User: One arginine stands out on this target's binding site: a positive charge on a helix, with greasy side chains close by. The target is a putative major capsid protein from Xenorhabdus, perhaps only one domain of it, and the binder is a nanobody. What are the starting sequences?

Model: Here they are, each numbered sequentially from its first residue.

Target: MVLNSVLKKIAIPKNTMKKLLELRQQKATFTDQMRSLLTKAEDEKRSLNTDEAKQFDELRNQSDALNAEIARYEALSDEERNQAKNQPASKNLTAW
Starting binder: QVQLQESGGGLVQAGGSLRLSCVASGRAFSEYAMVWFRQAPGKERKFVAAIFDKYTEYAESVKGRFTISRDNAKNTVHLQMNSLKPEDTAVYYCHSRHVLTDSKYWGKGTQVTVSS

Backbone model:
């Protein structure tokens, strides 16, 4: 198709990017839950109670575990894009 | 769904600059690749530039003169066009594409006219 032959394309490693977007969404959910605990206590003019503090710490641990995994997939995404720029027939890339 | 609205087109002399903007409605803007296309009278629509996350691509005819950028907080993509030439005259279209679902949307276009 003539239109496709003149288009520039972003090389997006689709499988890696899917996982990365899922991890980022999970992290945002944990961060929103942590913020909600603090906002509720702040609105009630108090500190977190014991149960809330435990919940916050668990959410923080889960969010921190995602940071390392997100960084790994970001690095993998960069590597796959660099390789794909030299192979225009890559099956892992999104066409425009 | 997603609606796209371009702005910033107009008439400019060769060598001049314009900055196009495209505002997208809808959720999850950061999951969309944003693309500029252009269409000159009597010609097919052609790729200009694209951006997703930190990745950009440009048509060879615009490299070094045009810069694509995005502001995910404002659901906006920009095209800074410098050193404009008469051959850049076209209707410029904003296009979005979800990188996982392949959902695609087009704006109505904004006219750019570069006089000699």
């Amino acid at each position: 198709m003539v239109l496709n032959s003149v288009l520039k394309k972003i090389a997006i490693p689709k499988n890696t990017m899917k996982k990365l977007l899922e991890l980022r969404q999970q992290k945002a959910t944990f961060t929103d839950q942590m913020r909600s605990l603090l906002t509720k206590a702040e609105d009630e003019k108090r500190s977190l109670n014991t149960d809330e503090a435990k919940q916050f710490d668990e959410l923080r641990n889960q969010s921190d575990a995602l940071n390392a995994e997100i960084a790994r997939y970001e690095a993998l995404s960069d590597e796959e894009r660099n390789q794909a720029k030299n192979q225009p027939a890559s099956k892992n890339l999104t066409a425009w | 769904q997603v609606q796209l609205q371009e702005s910033g087109g107009g008439l400019v002399q060769a060598g001049g600059s314009l900055r196009l903007s495209c505002v997208a409605s809808g959720r999850a803007f950061s999951e969309y690749a944003m693309v500029w296309f252009r269409q000159a009278p009597g010609k097919e629509r052609k790729f200009v530039a694209a951006i997703f996350d930190k990745y950009t691509e440009y048509a060879e005819s615009v490299k070094g003169r045009f810069t694509i950028s995005r502001d995910n907080a404002k659901n906006t993509v920009h095209l800074q066009m410098n050193s404009l030439k008469p051959e850049d005259t076209a209707v410029y279209y904003c296009h979005s594409r979800h990188v996982l679902t392949d959902s695609k949307y087009w704006g109505k276009g904004t006219q750019v006219t570069v006089s000699s």

The arginine is the target's Arg24. Its helix also offers Met17, Lys18 and Leu21, while Leu3, Val6 and Leu7 lie on another helical stretch. None of what follows has been checked at the bench; the structures and the outcomes alike are computed. The starting binder has no pose the model trusts, so its contacts can't be read.

User: Is the Tyr58Ile plus Arg97Lys variant a stronger binder? Residue 58 is in the binder's second binding loop (CDR2), 97 in its third (CDR3).

Model: No, it's predicted to bind about as well, so the starting design remains the incumbent. Neither version gives a reliable pose, so no contacts explain the result. Arg97Lys does keep the positive charge, while Tyr58Ile swaps an aromatic ring for a smaller greasy chain.

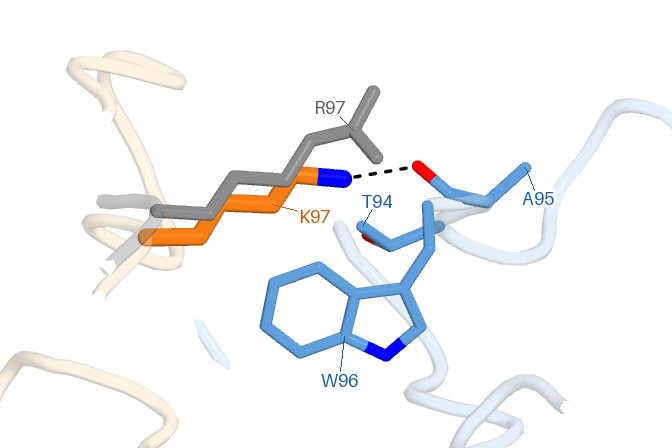
Arg97Lys on the binder, old side chain gray and new one orange, with the target's Thr94, Ala95 and Trp96 in blue. Dashes in these pictures mark polar contacts in a single prediction; the text counts only contacts that most of the models share.

User: Would the Arg97Met plus Val99Leu variant bind the target weaker than the incumbent, or stronger? Both positions are in CDR3.

Model: Stronger, most likely, and by a large margin; it becomes the incumbent. A trusted pose now appears. Met97 lies against the target's Leu3 and Val6, and Leu99 reaches Leu3, Lys14, Met17, Lys18 and Leu21. Two greasy side chains probably suit this largely greasy patch, but the substitutions came together, so neither can claim the gain.

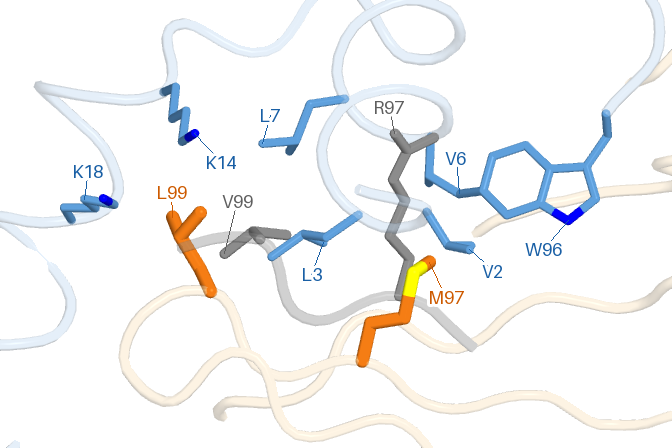
Arg97Met and Val99Leu on the binder, with the target's Leu3, Val6, Leu7, Lys14 and Lys18 among the residues drawn.

User: I'm deciding whether to order the Asp53Asn variant. Does it bind the target better or worse than the incumbent? Residue 53 is in CDR2.

Model: Worse; predicted binding drops sharply, and the incumbent stays. There, the binder's Asp53 touches the target's Met17 and forms a salt bridge with Arg24. With Asn53 the confident pose is gone. Asparagine is close in size but uncharged, so the lost charge is the likely reason.

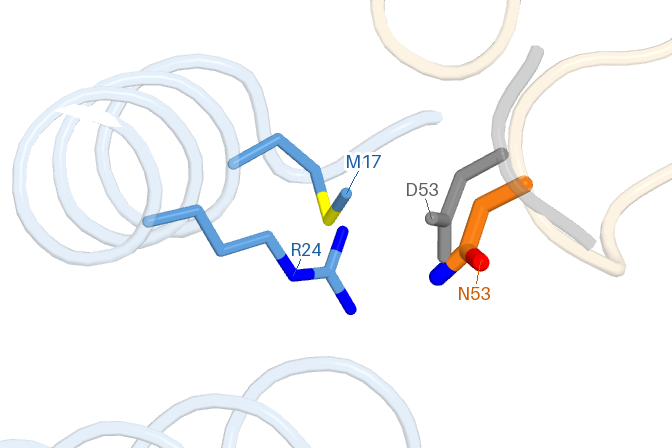
Asp53Asn on the binder, with the target's Met17 and Arg24.

User: Predict the outcome of Glu31Leu plus Leu99Phe on complex formation with the target. Residue 31 is in CDR1, 99 in CDR3.

Model: Predicted to leave complex formation about where it was, so the incumbent stays. Glu31 touches the target's Leu21 and Gln25 and hydrogen-bonds to Gln25; Leu31 keeps only Leu21. Phe99 gives up Leu3 but gains Leu7, holding Lys14, Met17, Lys18 and Leu21. Elsewhere, the binder's Tyr55 gains Met17 while its Leu100 loses Leu21 and Glu22. Gains and losses may roughly cancel.

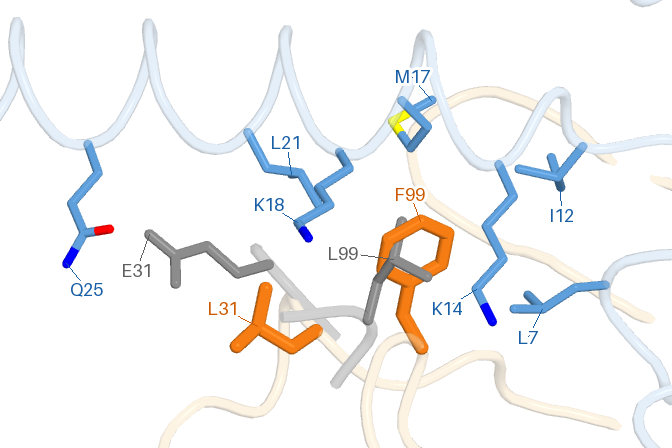
Glu31Leu and Leu99Phe on the binder, with the target's Leu7, Lys14, Met17, Lys18, Leu21 and Gln25 among the residues drawn.

User: Summarise the binding consequence of the Asp53Gln plus Lys54Arg variant. Both are in CDR2.

Model: Much reduced binding, by prediction; the incumbent stays. It has Asp53 paired with the target's Arg24 and Lys54 in a salt bridge with Asp78. The variant has no dependable pose. Arg54 keeps its positive charge, whereas Gln53 is neutral, which makes residue 53 the likelier culprit, though this pair can't prove it.

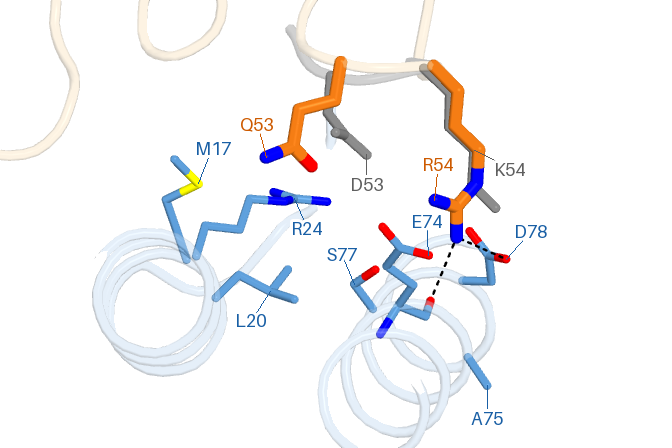
Asp53Gln and Lys54Arg on the binder, with the target's Met17, Arg24, Glu74 and Asp78 among the residues drawn.

User: Would Glu57Asp plus Leu99Val likely compromise the hold of the binder on the target? Residue 57 is in CDR2, 99 in CDR3.

Model: Yes, the model expects a plainly weaker hold, and the incumbent stays. Glu57 rests on the target's Lys9 and Ile10. Asp57 keeps Ile10, hydrogen-bonds to the backbone of Ala11 and forms a salt bridge with Arg81. Val99, however, retains only Leu21 of Leu99's five contacts. The whole pose also shifts: the binder's Phe47, Phe52 and Met97 each lose a contact, while Ala33 and Phe37 each gain one. The shorter Val99 may fill the greasy patch poorly, but the two effects can't be separated.

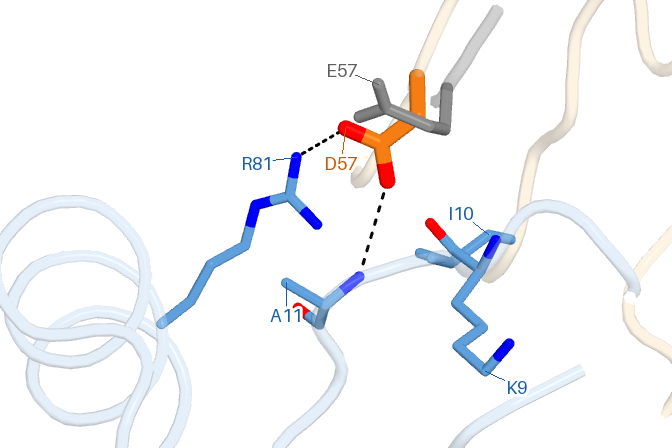
Glu57Asp on the binder, with the target's Lys9, Ile10, Ala11 and Arg81.

User: Is the Tyr55Ile plus Glu57Asp variant a stronger binder? Both sit in CDR2.

Model: No, it's predicted to be a far weaker binder, and the incumbent stays. Tyr55 touches the target's Ile12 and Arg81, and hydrogen-bonds to Ser77 and to Asp78, including Asp78's backbone. Here neither new residue has a trusted contact. Isoleucine can't replace tyrosine's hydrogen bonds, a probable part of the loss, with Glu57Asp's share unknown.

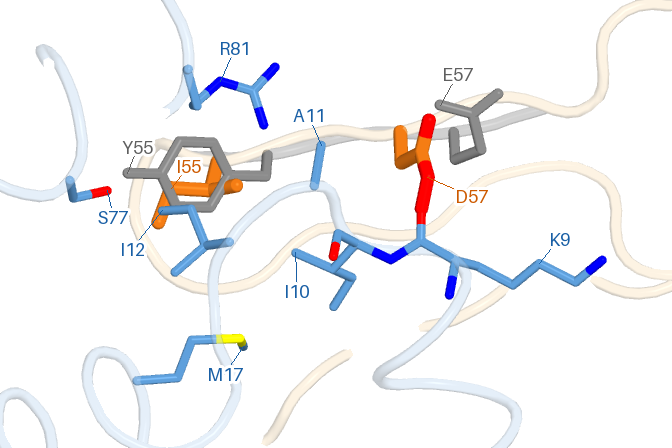
Tyr55Ile and Glu57Asp on the binder, with the target's Lys9, Ile10, Ile12, Ser77 and Arg81 among the residues drawn.

User: Would the Glu31Ala plus Leu99Tyr variant bind the target weaker than the incumbent, or stronger? That is one change in CDR1 and one in CDR3.

Model: Weaker, most likely, and by a lot; the incumbent stays. No reliable pose survives, so Glu31's hydrogen bond to the target's Gln25 and Leu99's greasy contacts can't be counted on. Tyrosine adds a polar hydroxyl where leucine is wholly greasy, which may hurt, but Glu31Ala could contribute too.

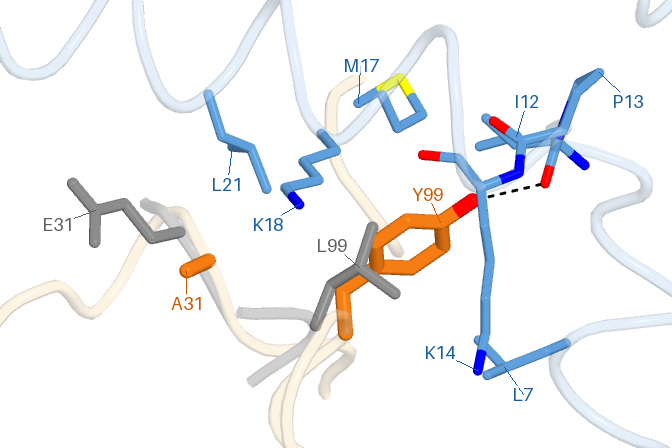
Glu31Ala and Leu99Tyr on the binder, with the target's Leu7, Lys14, Met17, Lys18 and Leu21 among the residues drawn.

User: I'm deciding whether to order the Asp53Glu plus Leu100Ile variant. Does it bind the target better or worse than the incumbent? Residue 53 is in CDR2, 100 in CDR3.

Model: Worse; a large drop is predicted, and the incumbent stays. Glu53 still touches the target's Met17 and pairs with Arg24. Ile100 keeps Lys18 and Leu21 but loses Glu22. The pose shifts, costing the binder's Glu31 its packing on Gln25, Phe47 its contact with Lys9 and Phe52 its contact with Leu7. These modest losses don't fully explain so large a fall.

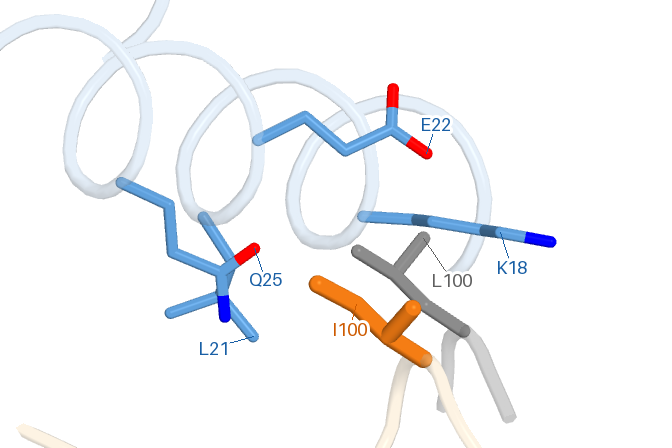
Leu100Ile on the binder, with the target's Lys18, Leu21, Glu22 and Gln25.

User: Predict the outcome of Glu57Tyr plus His98Leu on complex formation with the target. Residue 57 is in CDR2, 98 in CDR3.

Model: Complex formation is predicted to be strongly disfavoured; the incumbent stays. Its Glu57 lies on the target's Lys9 and Ile10, while His98 only grazes Leu3 and Gln25. The variant has no trustworthy pose. Losing a negative charge beside Lys9 is a plausible cause, but His98Leu isn't ruled out.

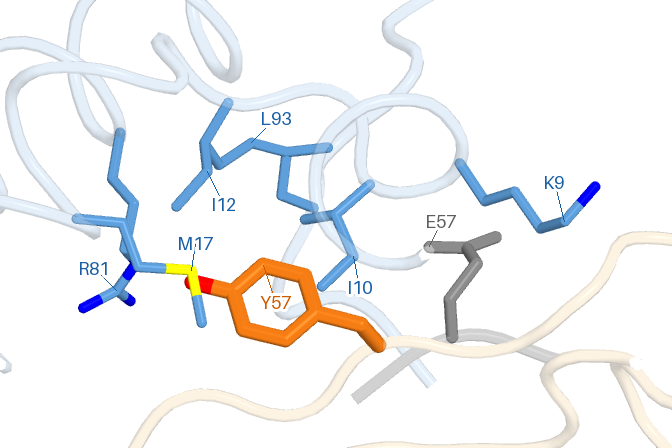
Glu57Tyr on the binder, with the target's Lys9, Ile10, Met17 and Arg81 among the residues drawn.

User: Summarise the binding consequence of the Leu99Val plus Lys104Ser variant. Both are in CDR3.

Model: Reduced binding, a plain drop by prediction; the incumbent stays. Val99 again keeps only the target's Leu21, and Ser104 loses Lys104's contact with Val2. The binder's Phe52 also loses Leu7, and its Leu100 loses Glu22. Both new side chains are smaller, which probably thins the packing, with the blame shared for now.

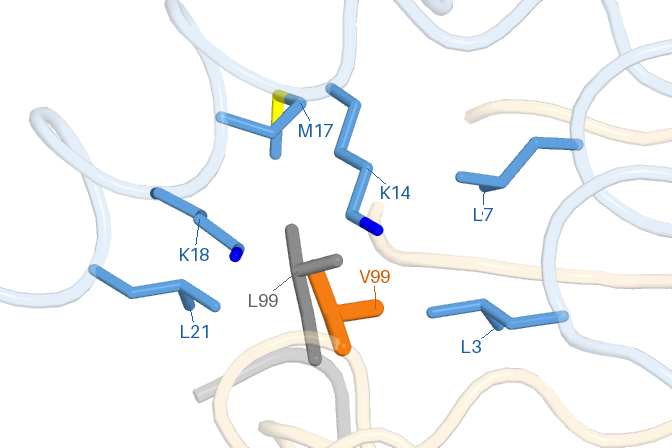
Leu99Val on the binder, with the target's Leu3, Leu7, Lys14, Met17, Lys18 and Leu21.

User: Would His95Tyr plus Lys104Ser likely compromise the hold of the binder on the target? Both are in CDR3.

Model: Unlikely; the hold is predicted to tighten plainly, and this variant becomes the incumbent. His95 had no steady contact, but Tyr95 packs against the target's Val2, the residue Lys104 gives up. The binder's Phe37 also reaches Val2, and Tyr55 gains Met17 as Asp53 loses it. An aromatic ring may suit Val2 better than a charged lysine. The pair shares the credit.

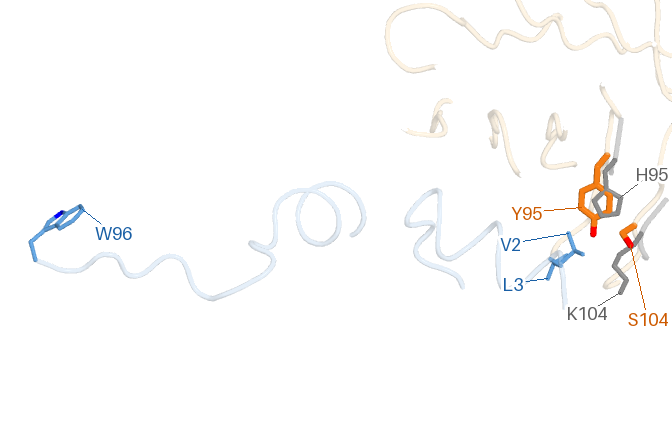
His95Tyr and Lys104Ser on the binder, with the target's Val2, Leu3 and Trp96.

User: Is the Lys54Arg variant a stronger binder? Residue 54 is in CDR2.

Model: Yes, stronger by prediction, and plainly so; it becomes the incumbent. Arg54 keeps the salt bridge with the target's Asp78 and adds a hydrogen bond to the backbone of Glu74. It also comes near Arg24, a like charge that should count against it. The added hydrogen bond probably outweighs that.

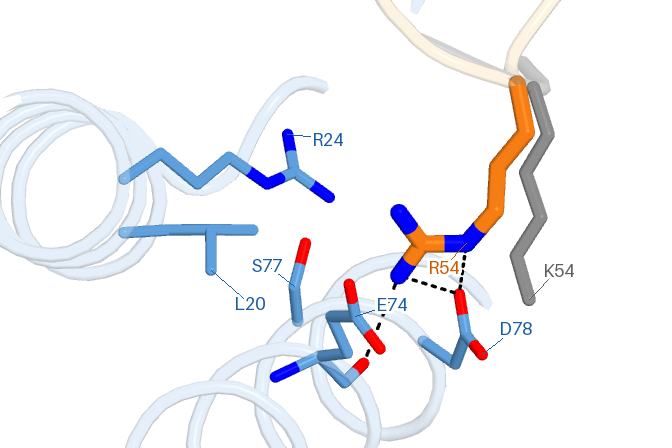
Lys54Arg on the binder, with the target's Arg24, Glu74 and Asp78 among the residues drawn.

User: Would the Phe52Leu plus Tyr55Met variant bind the target weaker than the incumbent, or stronger? Both are in CDR2.

Model: Weaker, most likely, and by a wide margin; the incumbent stays. Its Phe52 packs against the target's Leu7, Ile10, Ile12 and Met17, and Tyr55 hydrogen-bonds to Ser77 and Asp78. No confident pose remains. Both aromatic rings are gone, and methionine can't supply tyrosine's hydrogen bonds, which probably matters, but the individual shares are unknown.

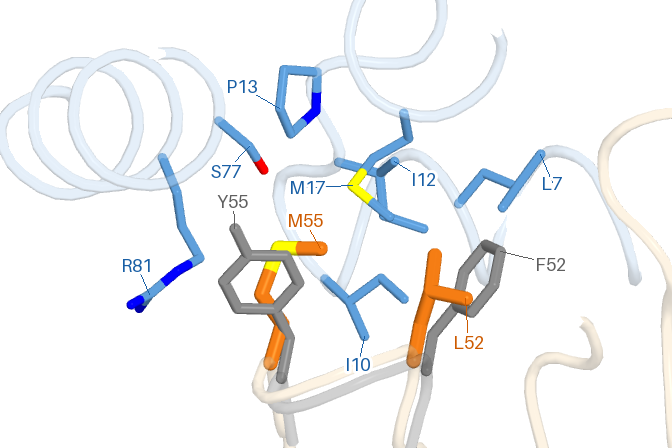
Phe52Leu and Tyr55Met on the binder, with the target's Leu7, Ile10, Ile12, Met17 and Ser77 among the residues drawn.

User: I'm deciding whether to order the Val35Ile plus Arg54Tyr variant. Does it bind the target better or worse than the incumbent? Residue 35 is in CDR1, 54 in CDR2.

Model: Worse; binding is predicted to drop sharply, and the incumbent stays. There, Val35 touches the target's Val6, and Arg54 pairs with Asp78. The variant offers no reliable pose. Tyrosine lacks the positive charge for that salt bridge, a likely factor, though Val35Ile may also contribute.

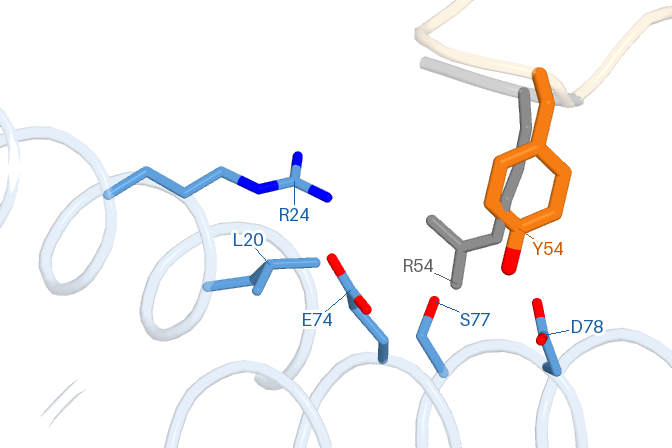
Arg54Tyr, laid onto the earlier design's pose, with the target's Arg24, Glu74 and Asp78 among the residues drawn.

User: Predict the outcome of Glu57Met on complex formation with the target. Residue 57 is in CDR2.

Model: Complex formation is predicted to be plainly disfavoured, and the incumbent stays. In it, Glu57 touches the target's Lys9 and Ile10 and forms salt bridges with Arg81 and Lys85. Met57 keeps only Ile10, and the binder's Phe52 loses Leu7. An uncharged side chain can't answer those positive charges, which probably explains the drop.

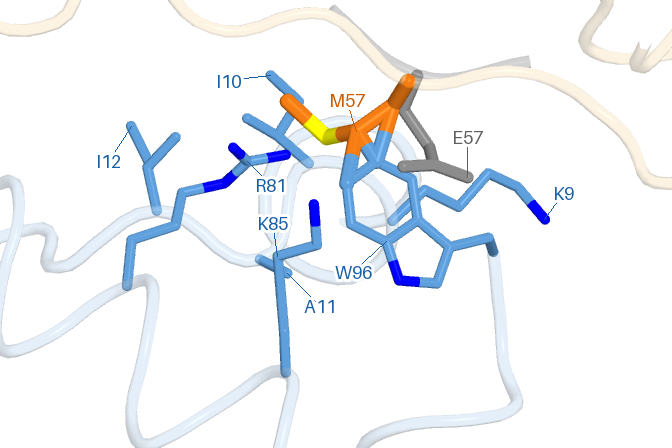
Glu57Met on the binder, with the target's Lys9, Ile10, Arg81 and Lys85 among the residues drawn.

User: Summarise the binding consequence of the Asp53Ile plus Leu99Phe variant. Residue 53 is in CDR2, 99 in CDR3.

Model: Greatly reduced binding, by prediction; the incumbent stays. Ile53 touches the target's Leu20 and Arg24 but can't form Asp53's salt bridge. Phe99 keeps Leu7 and Met17 and gains Leu3, but loses Lys14, Lys18 and Leu21. The binder's Phe52 also loses Leu7 and Ile12. The missing charge at 53 is the likelier cause, though Phe99 may add to it.

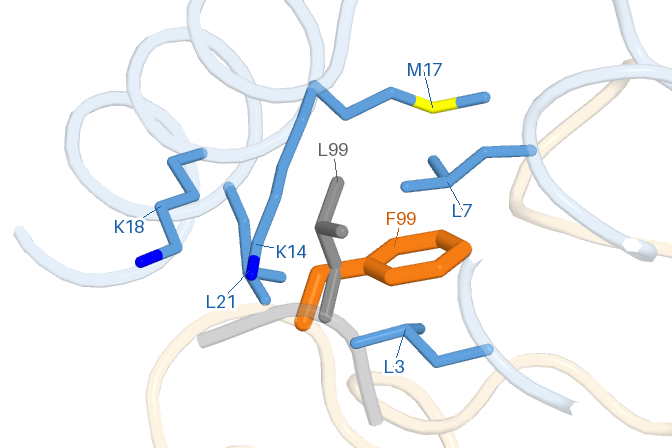
Leu99Phe on the binder, with the target's Leu3, Leu7, Lys14, Met17, Lys18 and Leu21.

User: Would Thr56Tyr likely compromise the hold of the binder on the target? Residue 56 is in CDR2.

Model: Unlikely; the hold is predicted to stay about the same, and the incumbent stays. Residue 56 hydrogen-bonds to the target's Arg81 through its own backbone, and Tyr56 retains that bond. The binder's Leu99 loses Leu21, with little apparent cost. The side chain at 56 probably matters little.

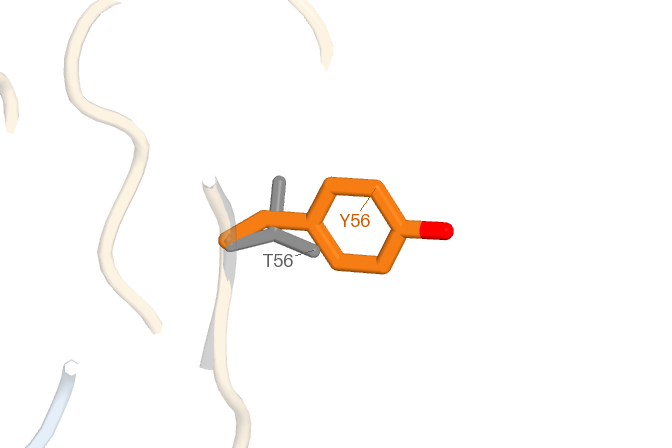
Thr56Tyr on the binder, with no target residue close enough to be drawn.

User: Which design leads overall, then?

Model: The one carrying Lys54Arg, His95Tyr, Arg97Met, Val99Leu and Lys104Ser. It is predicted to bind far more strongly than the starting design, with a confident pose.

Final binder: QVQLQESGGGLVQAGGSLRLSCVASGRAFSEYAMVWFRQAPGKERKFVAAIFDRYTEYAESVKGRFTISRDNAKNTVHLQMNSLKPEDTAVYYCYSMHLLTDSSYWGKGTQVTVSS

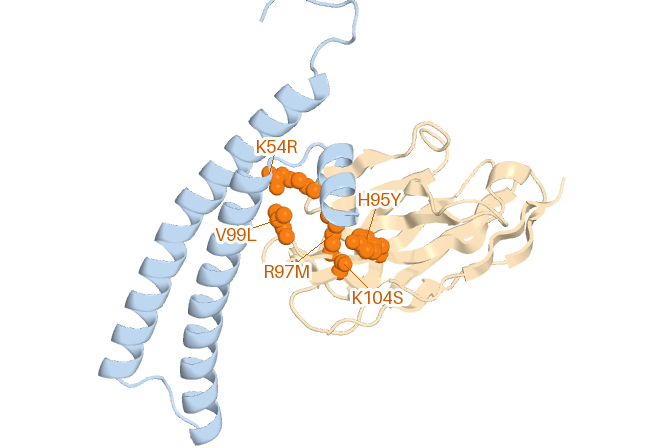
The whole final complex, target pale blue and binder pale orange, with the side chains that differ from the start as orange spheres.

User: What does this target want from a binder?

Model: The predictions favor charge matching in CDR2 and greasy packing from CDR3. At 53, keep aspartate for the target's Arg24: asparagine alone is costly, and glutamine, isoleucine and glutamate all fail in company. At 54, arginine beats lysine, facing Asp78 and Glu74. At 57, keep glutamate for Lys9, Arg81 and Lys85; methionine alone weakens the hold, while aspartate and tyrosine were tried only in losing pairs.

Tyr55 and Phe52 look worth keeping, one for its hydrogen bonds to Ser77 and Asp78, the other for its greasy contacts, though neither was tested alone. At 99, leucine is the safest choice. Valine falls short in two pairs, tyrosine fails in one, and phenylalanine is tolerated once but not beside Ile53. Met97 and Tyr95 add packing on Leu3, Val6, Leu7 and Val2, each having arrived with a partner.

Above all, avoid neutral side chains at 53 and 57. Position 56 looks forgiving, at least toward tyrosine.